Redesigning a nanobody against a FeoA-like protein

The target is the ferrous iron transporter FeoA-like domain-containing protein from Chromatiaceae.

Target sequence: MDQRVSTSLTLAQLPVGACAVVTRIVGGHELHRKLRGLGIRLGTELRVEHRRGSGLVVSAGNTRIALGGGIVEKLTVSRLDQPS

Starting nanobody, numbered sequentially rather than by an antibody scheme: QVQLVESGGGVVQPGRSLRLSCAASGSISSLVAMGWYRQAPGKQRELVASILTGFGITNYADSVKGRFTISRDNSKNTMYLQMNSLKPEDTAVYYCYAKGLVKVPSDVLALYDYWGQGTQVTVSS

Computed backbone of the complex, before any changes:
Amino acid sequence: MDQRVSTSLTLAQLPVGACAVVTRIVGGHELHRKLRGLGIRLGTELRVEHRRGSGLVVSAGNTRIALGGGIVEKLTVSRLDQPS
Amino acid sequence: QVQLVESGGGVVQPGRSLRLSCAASGSISSLVAMGWYRQAPGKQRELVASILTGFGITNYADSVKGRFTISRDNSKNTMYLQMNSLKPEDTAVYYCYAKGLVKVPSDVLALYDYWGQGTQVTVSS
């Protein structure tokens, strides 16, 4: 049985409709604090709802969250809607 | 550490039904997706159906849409594949699979794939 490391992508690289889980947040304390206030942390599952400029609108549970382009590049995710 | 055990495979005539079960044990709270793959002799393993544990979104291969239904019993950590209107082309080994979150050093998570041993389904007249 083969075991593979999950493909590592930024949130910015996901197509609309993709589901993924946050595996790493690349940034300082202020970014981490901001994301936690929005309900986003390691292990948060996100669905990409649509693009907005250089950013995205995502769902986390029942909450929709608008994320700017600078932020979506700093969230490392792994896709859930296909095998690793 | 998750173990997956399939059951419910067998030999049936075309047009009949089977229900496959997959029991998950171990660190099952970490699972974020589950599903079924199949592999016929001489062919690549292909996705049959999947379900995301958080969002509840299901996905099906085009060849099985309308005939197969994936479901979960959260209280038993068991996943099912109801296979109706079976065709000879459905003959394959069916594998349960799951994805789980695993902590790695430096505040990073990884996804790990788990596979069952497979159960044979044969549709033959």

All structures and outcomes here are computed predictions, not experimental measurements.

Problem: How does the I57Q+K99Y+L111Y mutant bind compared with the starting nanobody, our first incumbent?

Solution: It is predicted to bind far more weakly. In the incumbent, binder L111 lies against target V21, S78 and L80, binder K99 hydrogen-bonds to the backbone of target Q82, and binder I57 grazes target C19 and R47. The tyrosines may fit poorly, but the mutant cannot be placed reliably on the target, so the cause is uncertain.

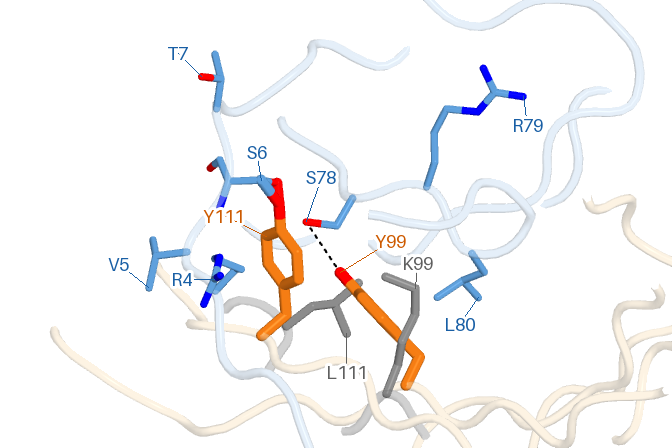
L111Y and K99Y, with old side chains in gray, new ones in orange, and target residues including S6, S78 and L80 in blue. Dashes in these pictures mark polar contacts in a single prediction; a bond that most other predictions lack is treated as absent in the text.

Problem: Is F55Y+L109F worse at binding than the incumbent?

Solution: Yes, far worse in the prediction. Binder F55 normally rests on target E45, L46 and R47, while binder L109 forms a backbone hydrogen bond with target T23 and touches L42 beside it. Both substitutions add bulk, but no dependable structure emerges to show what they disturb.

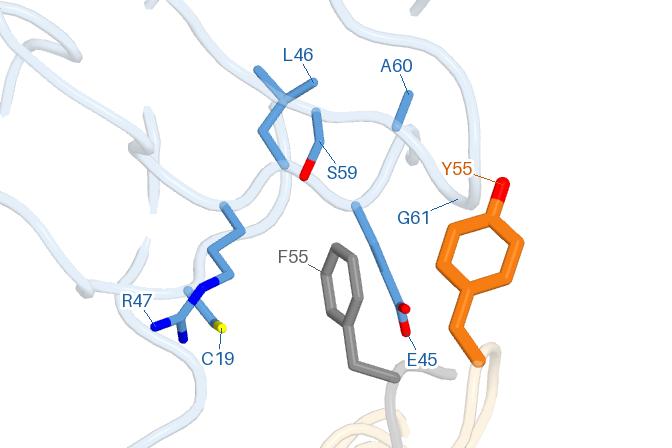
F55Y beside target E45, L46 and R47.

Problem: Is A110L+D113T worth synthesizing for tighter binding?

Solution: Very likely: predicted binding is far tighter, and it becomes the incumbent. In CDR3, A110 has no lasting contact, whereas leucine reaches target V5. Binder position 113 exchanges a hydrogen bond to target S84 for backbone pairing with target R4 and a hydrogen bond to target S6. Together, the substitutions appear to fasten the loop along the target's N-terminal segment.

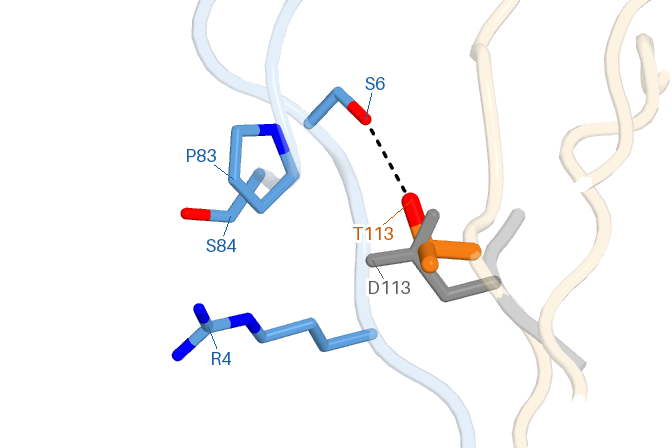
D113T with target R4, S6 and S84.

Problem: Describe how F55L+D107Q+L109Q binds relative to the incumbent.

Solution: Its modelled binding is weaker. Binder Q109 keeps the backbone bond to target T23 but no longer packs against that residue, perhaps because a polar amide replaces leucine poorly. Binder L55 stays on target E45 and trades target L46 and G61 for C19, while binder position 107 remains peripheral.

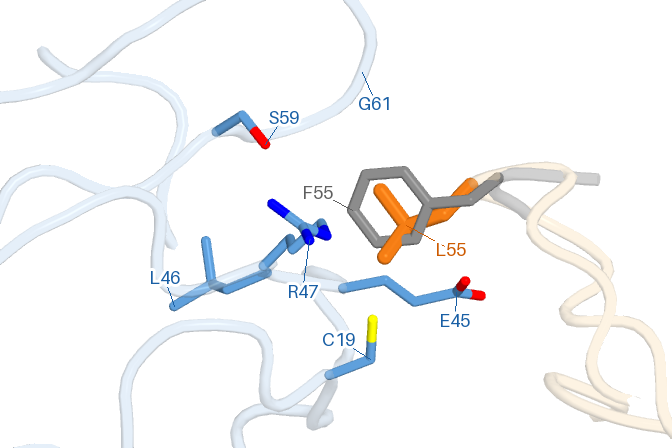
F55L near target C19, E45 and L46.

Problem: Does F55M+Y114F bind worse than the incumbent?

Solution: No, the predictions are comparable, and the incumbent stays. Binder M55 covers target E45 and L46 much as phenylalanine does. Binder F114 retains the contact with target Q3, suggesting that the tyrosine hydroxyl is dispensable.

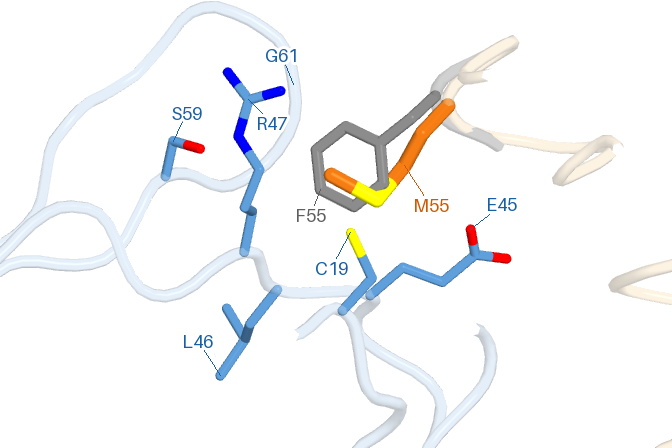
F55M alongside target E45, L46 and R47.

Problem: If tighter binding is the goal, is D107Q+Y112G worth making?

Solution: No, it is expected to bind far worse. Binder position 107 only skims the target either way, but glycine removes the packing of binder Y112 on target V5. Binder L111 and T113 also lose hydrogen bonds to target S6. A more flexible backbone may loosen this stretch, although the glycine's effect is not isolated.

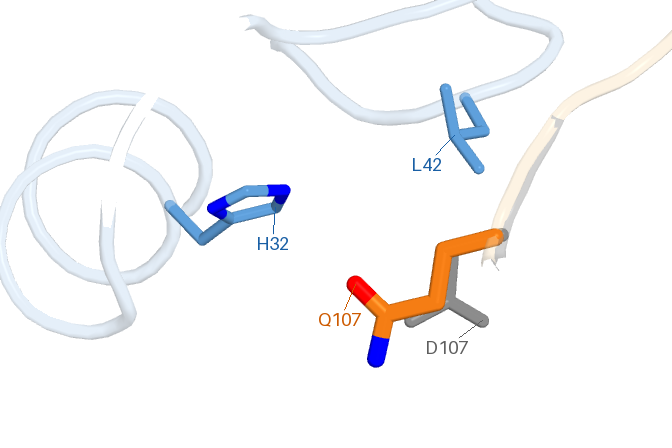
D107Q with target H32 and L42.

Problem: How does L52Y+T113P compare with the incumbent?

Solution: It is predicted to bind more weakly. Proline has neither a backbone NH nor a hydroxyl, and binder position 113 loses its bonds to target R4 and S6. Binder Y112 and Y114 also come away from target V5 and Q3. Binder Y52 keeps target C19 and L80 and adds D81, apparently without making up the loss.

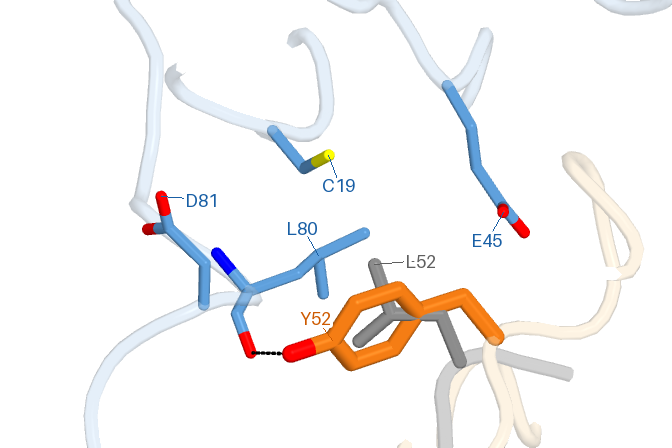
L52Y among target C19, L80 and D81.

Problem: Is A33P+Y114L a poorer binder than the incumbent?

Solution: Yes, its computed binding is much poorer. Binder L114 fails to hold target Q3 as the aromatic ring does. Binder P33 still meets target L80, but proline may distort its surroundings. Elsewhere, binder K99 loses bonds to target S6 and Q82, and binder L110 leaves target V5.

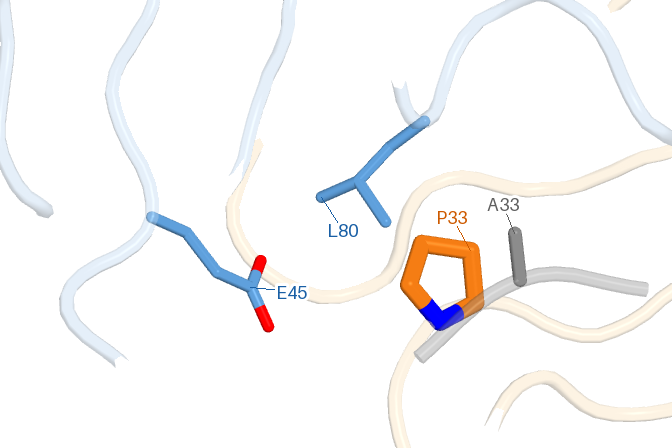
A33P next to target E45 and L80.

Problem: Would synthesizing F55S+Y112V+T113E be a route to tighter binding?

Solution: Probably not; predicted binding looks unchanged, so the incumbent remains. Binder S55 replaces ring packing with hydrogen bonds to target E45. Binder E113 preserves the bonds to target R4 and S6 and adds S84, while binder V112 gives up packing on target V5. Gains and losses may cancel.

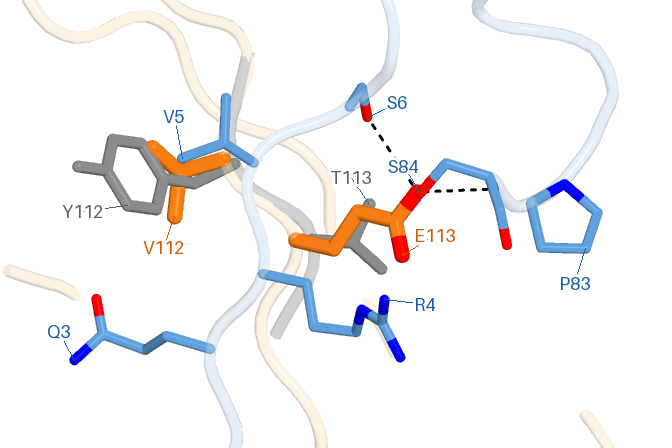
T113E and Y112V with target R4, V5, S6 and S84.

Problem: Describe the binding of G54A+F55S+I57R against that of the incumbent.

Solution: It is modelled to bind more tightly, and all three substitutions are carried forward. CDR2 gathers around target E45: binder A54 and L52 pack against it, and binder S55 hydrogen-bonds to it, as suits a hydroxyl beside a carboxylate. Binder R57 lies along target R47, which isoleucine only brushes. Their like charges are evidently tolerated, perhaps because arginines can stack.

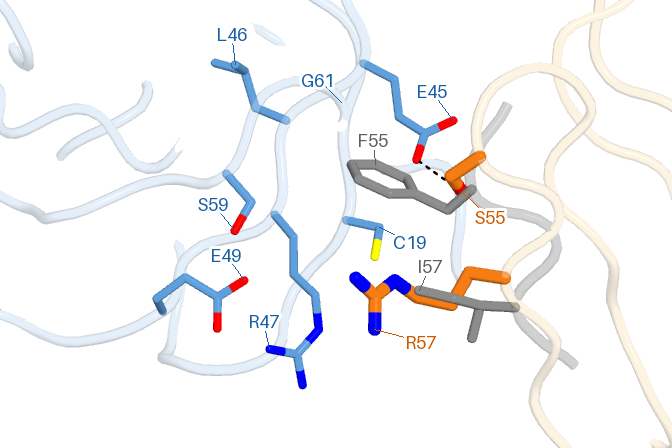
F55S and I57R facing target E45, R47 and E49.

Problem: Is Y97W+K99V worse at binding than the incumbent?

Solution: Yes, by a large predicted margin. Binder K99 hydrogen-bonds to target S6 and the backbones of target Q82 and P83, linking both ends of that chain. Valine is short, has no side-chain donor and only grazes target L80 and P83. Binder W97 keeps tyrosine's contact with target P83, making the lost lysine the likelier cause.

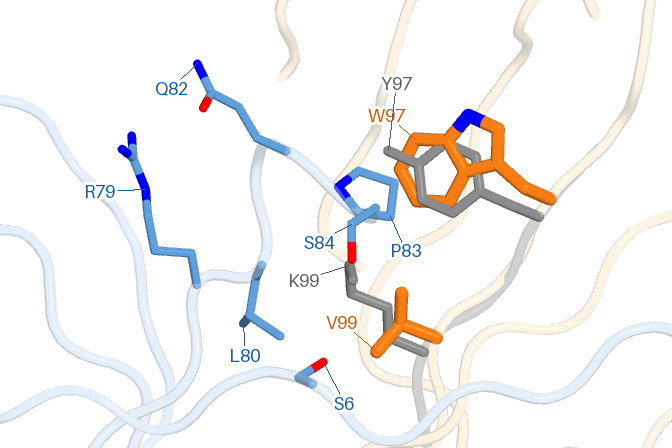
K99V and Y97W near target S6, L80, Q82 and P83.

Problem: Does L52N+T113W merit synthesis as a tighter binder?

Solution: No, its expected binding is far weaker. Binder N52 gains a hydrogen bond to target E45 but loses leucine's contact with target C19. Binder W113 keeps threonine's bonds and adds packing on target R4, P83 and S84. Meanwhile, binder L111 leaves target L80 and binder W115 leaves target D2. Lost nonpolar packing may matter, but the contacts do not readily explain so large a drop.

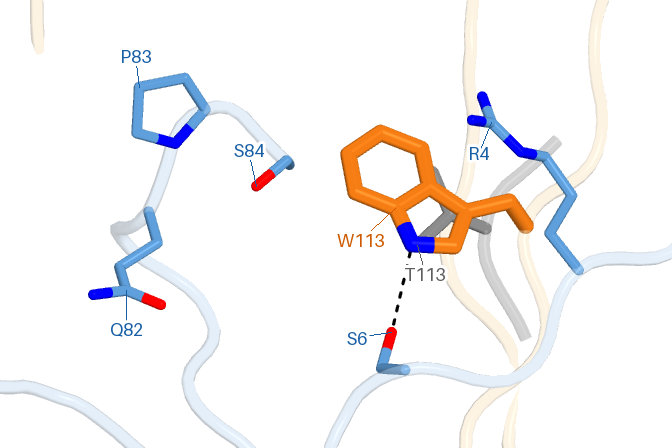
T113W amid target R4, S6, P83 and S84.

Problem: How does A54L+L109I bind compared with the incumbent?

Solution: Far more weakly, according to the prediction. Though larger than alanine, binder L54 hardly reaches target E45, and binder L52 and S55 lose interactions with it too, suggesting that leucine displaces the loop. Binder I109 keeps its backbone bond to target T23 but, like glutamine earlier, stops packing there. Either substitution could be responsible.

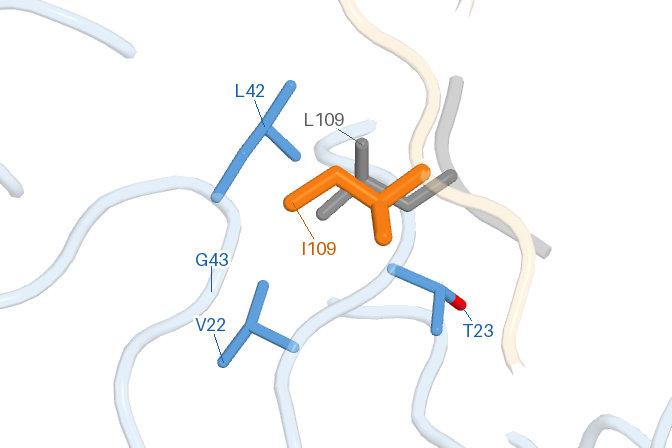
L109I beside target T23 and L42.

Problem: Does R57D+Y112V+Y114I bind less well than the incumbent?

Solution: Yes, it is predicted to be worse. Binder D57 turns the like-charge pairing with target R47 into a salt bridge, yet binder L52, A54 and S55 all lose interactions with target E45. The bridge may come at the expense of the loop's fit. In CDR3, V112 leaves target V5 and joins binder I114 on target Q3, so these substitutions could also contribute.

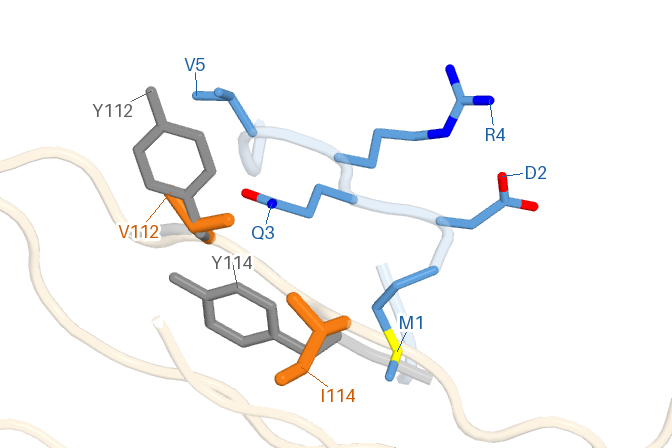
Y112V and Y114I along target Q3, R4 and V5.

Problem: Is A33L+D107P+Y112H worth making to improve affinity?

Solution: No, computed binding is much worse. Binder H112 has no stable contact where tyrosine meets target V5. Binder L110 also loses that valine, and binder L111 loses its backbone pairing with target S6. Binder positions 33 and 107 keep their partners, though added bulk or a rigid proline could shift CDR3 indirectly.

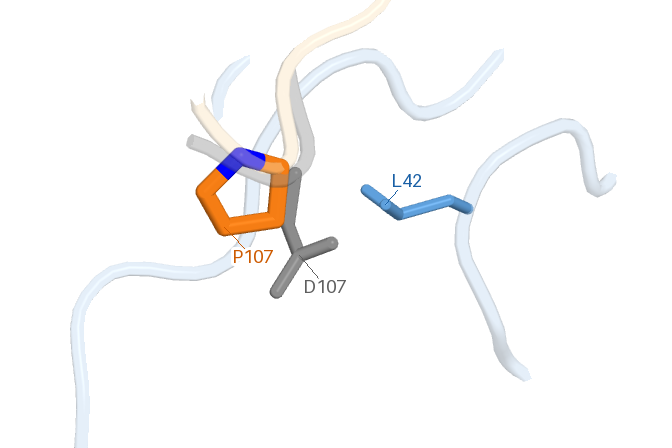
D107P close to target L42.

Problem: Describe how V32A+Y112V binds relative to the incumbent.

Solution: It is predicted to bind more tightly and becomes the incumbent. Binder A32 still touches target L80, while binder V112 trades packing on target V5 for glancing contacts with target Q3 to V5. Binder A54 gains a backbone hydrogen bond to target E45, and binder L101 leaves target V21. Smaller side chains may let the loops settle, but the contacts offer no clear explanation.

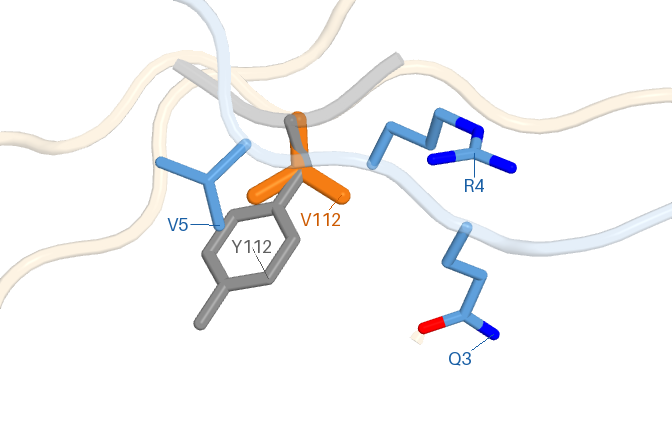
Y112V with target Q3, R4 and V5.

Problem: Is S55A+R57Y worse at binding than the incumbent?

Solution: Yes, far worse as modelled. Without its hydroxyl, binder position 55 stops hydrogen-bonding to target E45, and binder A54 loses its hold there as well. Binder Y57 removes the like-charge pairing and rests on target C19 and R47. The weakened grip on the glutamate is a plausible cause.

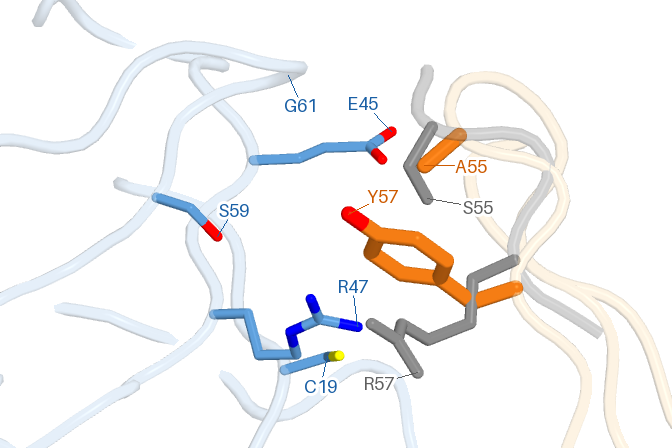
R57Y and S55A opposite target C19, E45 and R47.

Problem: Is S55F+D107S worth synthesizing for tighter binding?

Solution: No, it is expected to bind worse. Restoring binder F55 exchanges hydrogen bonds to target E45 for packing on target E45, A60 and G61, and binder A32 loses target L80. Binder position 107 is marginal before and after, which suggests that serine suits position 55 better in this version of CDR2.

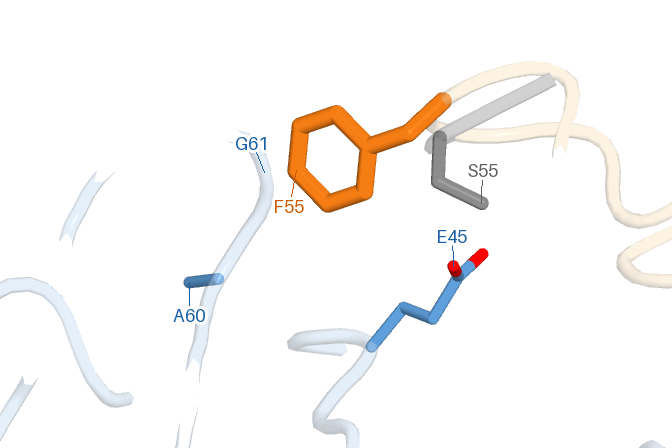
S55F against target E45, A60 and G61.

The best design overall carries V32A+G54A+F55S+I57R+A110L+Y112V+D113T. It is predicted to bind far better than the starting nanobody, and its interface is modelled with confidence.

Its sequence: QVQLVESGGGVVQPGRSLRLSCAASGSISSLAAMGWYRQAPGKQRELVASILTASGRTNYADSVKGRFTISRDNSKNTMYLQMNSLKPEDTAVYYCYAKGLVKVPSDVLLLVTYWGQGTQVTVSS

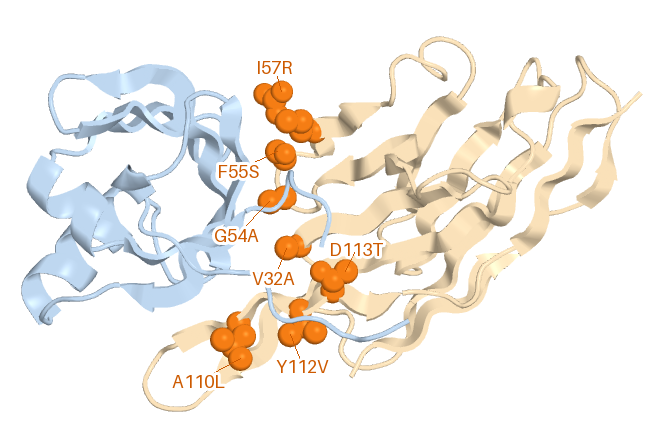
The whole final complex, with the target pale blue, the binder pale orange and the side chains that differ from the start shown as orange spheres.

Against this target, the predictions favor a CDR3 held by backbone hydrogen bonds and supported by nonpolar side chains. Binder L109, L111 and T113 pair with the backbones of target T23, S6 and R4. Leucines at binder positions 109, 110 and 111 cover target L42, V5 and the V21 and L80 patch, respectively. An aromatic residue at binder position 114 suits target Q3. Lysine is the safest choice at binder position 99, although its contacts vary and are not prominent in the best design.

In CDR2, the predictions favor surrounding target E45 with leucine at 52, a small alanine at 54 and a hydrogen-bonding serine at 55, with binder R57 lying on target R47. Small nonpolar residues serve at binder positions 32 and 112, and framework residues including Y37 and W115 support the target's ends at P83 and M1.

Predicted binding falls in mutants with proline at binder position 113, glycine or histidine at 112, leucine at 54, or any tested replacement of binder A33, L52, K99, L109 or L111. All of these come with other substitutions, so they are cautions rather than individual verdicts. A new salt bridge or extra aromatic packing is a poor bet when the modelled hold on target E45 or the target's N-terminal segment loosens with it.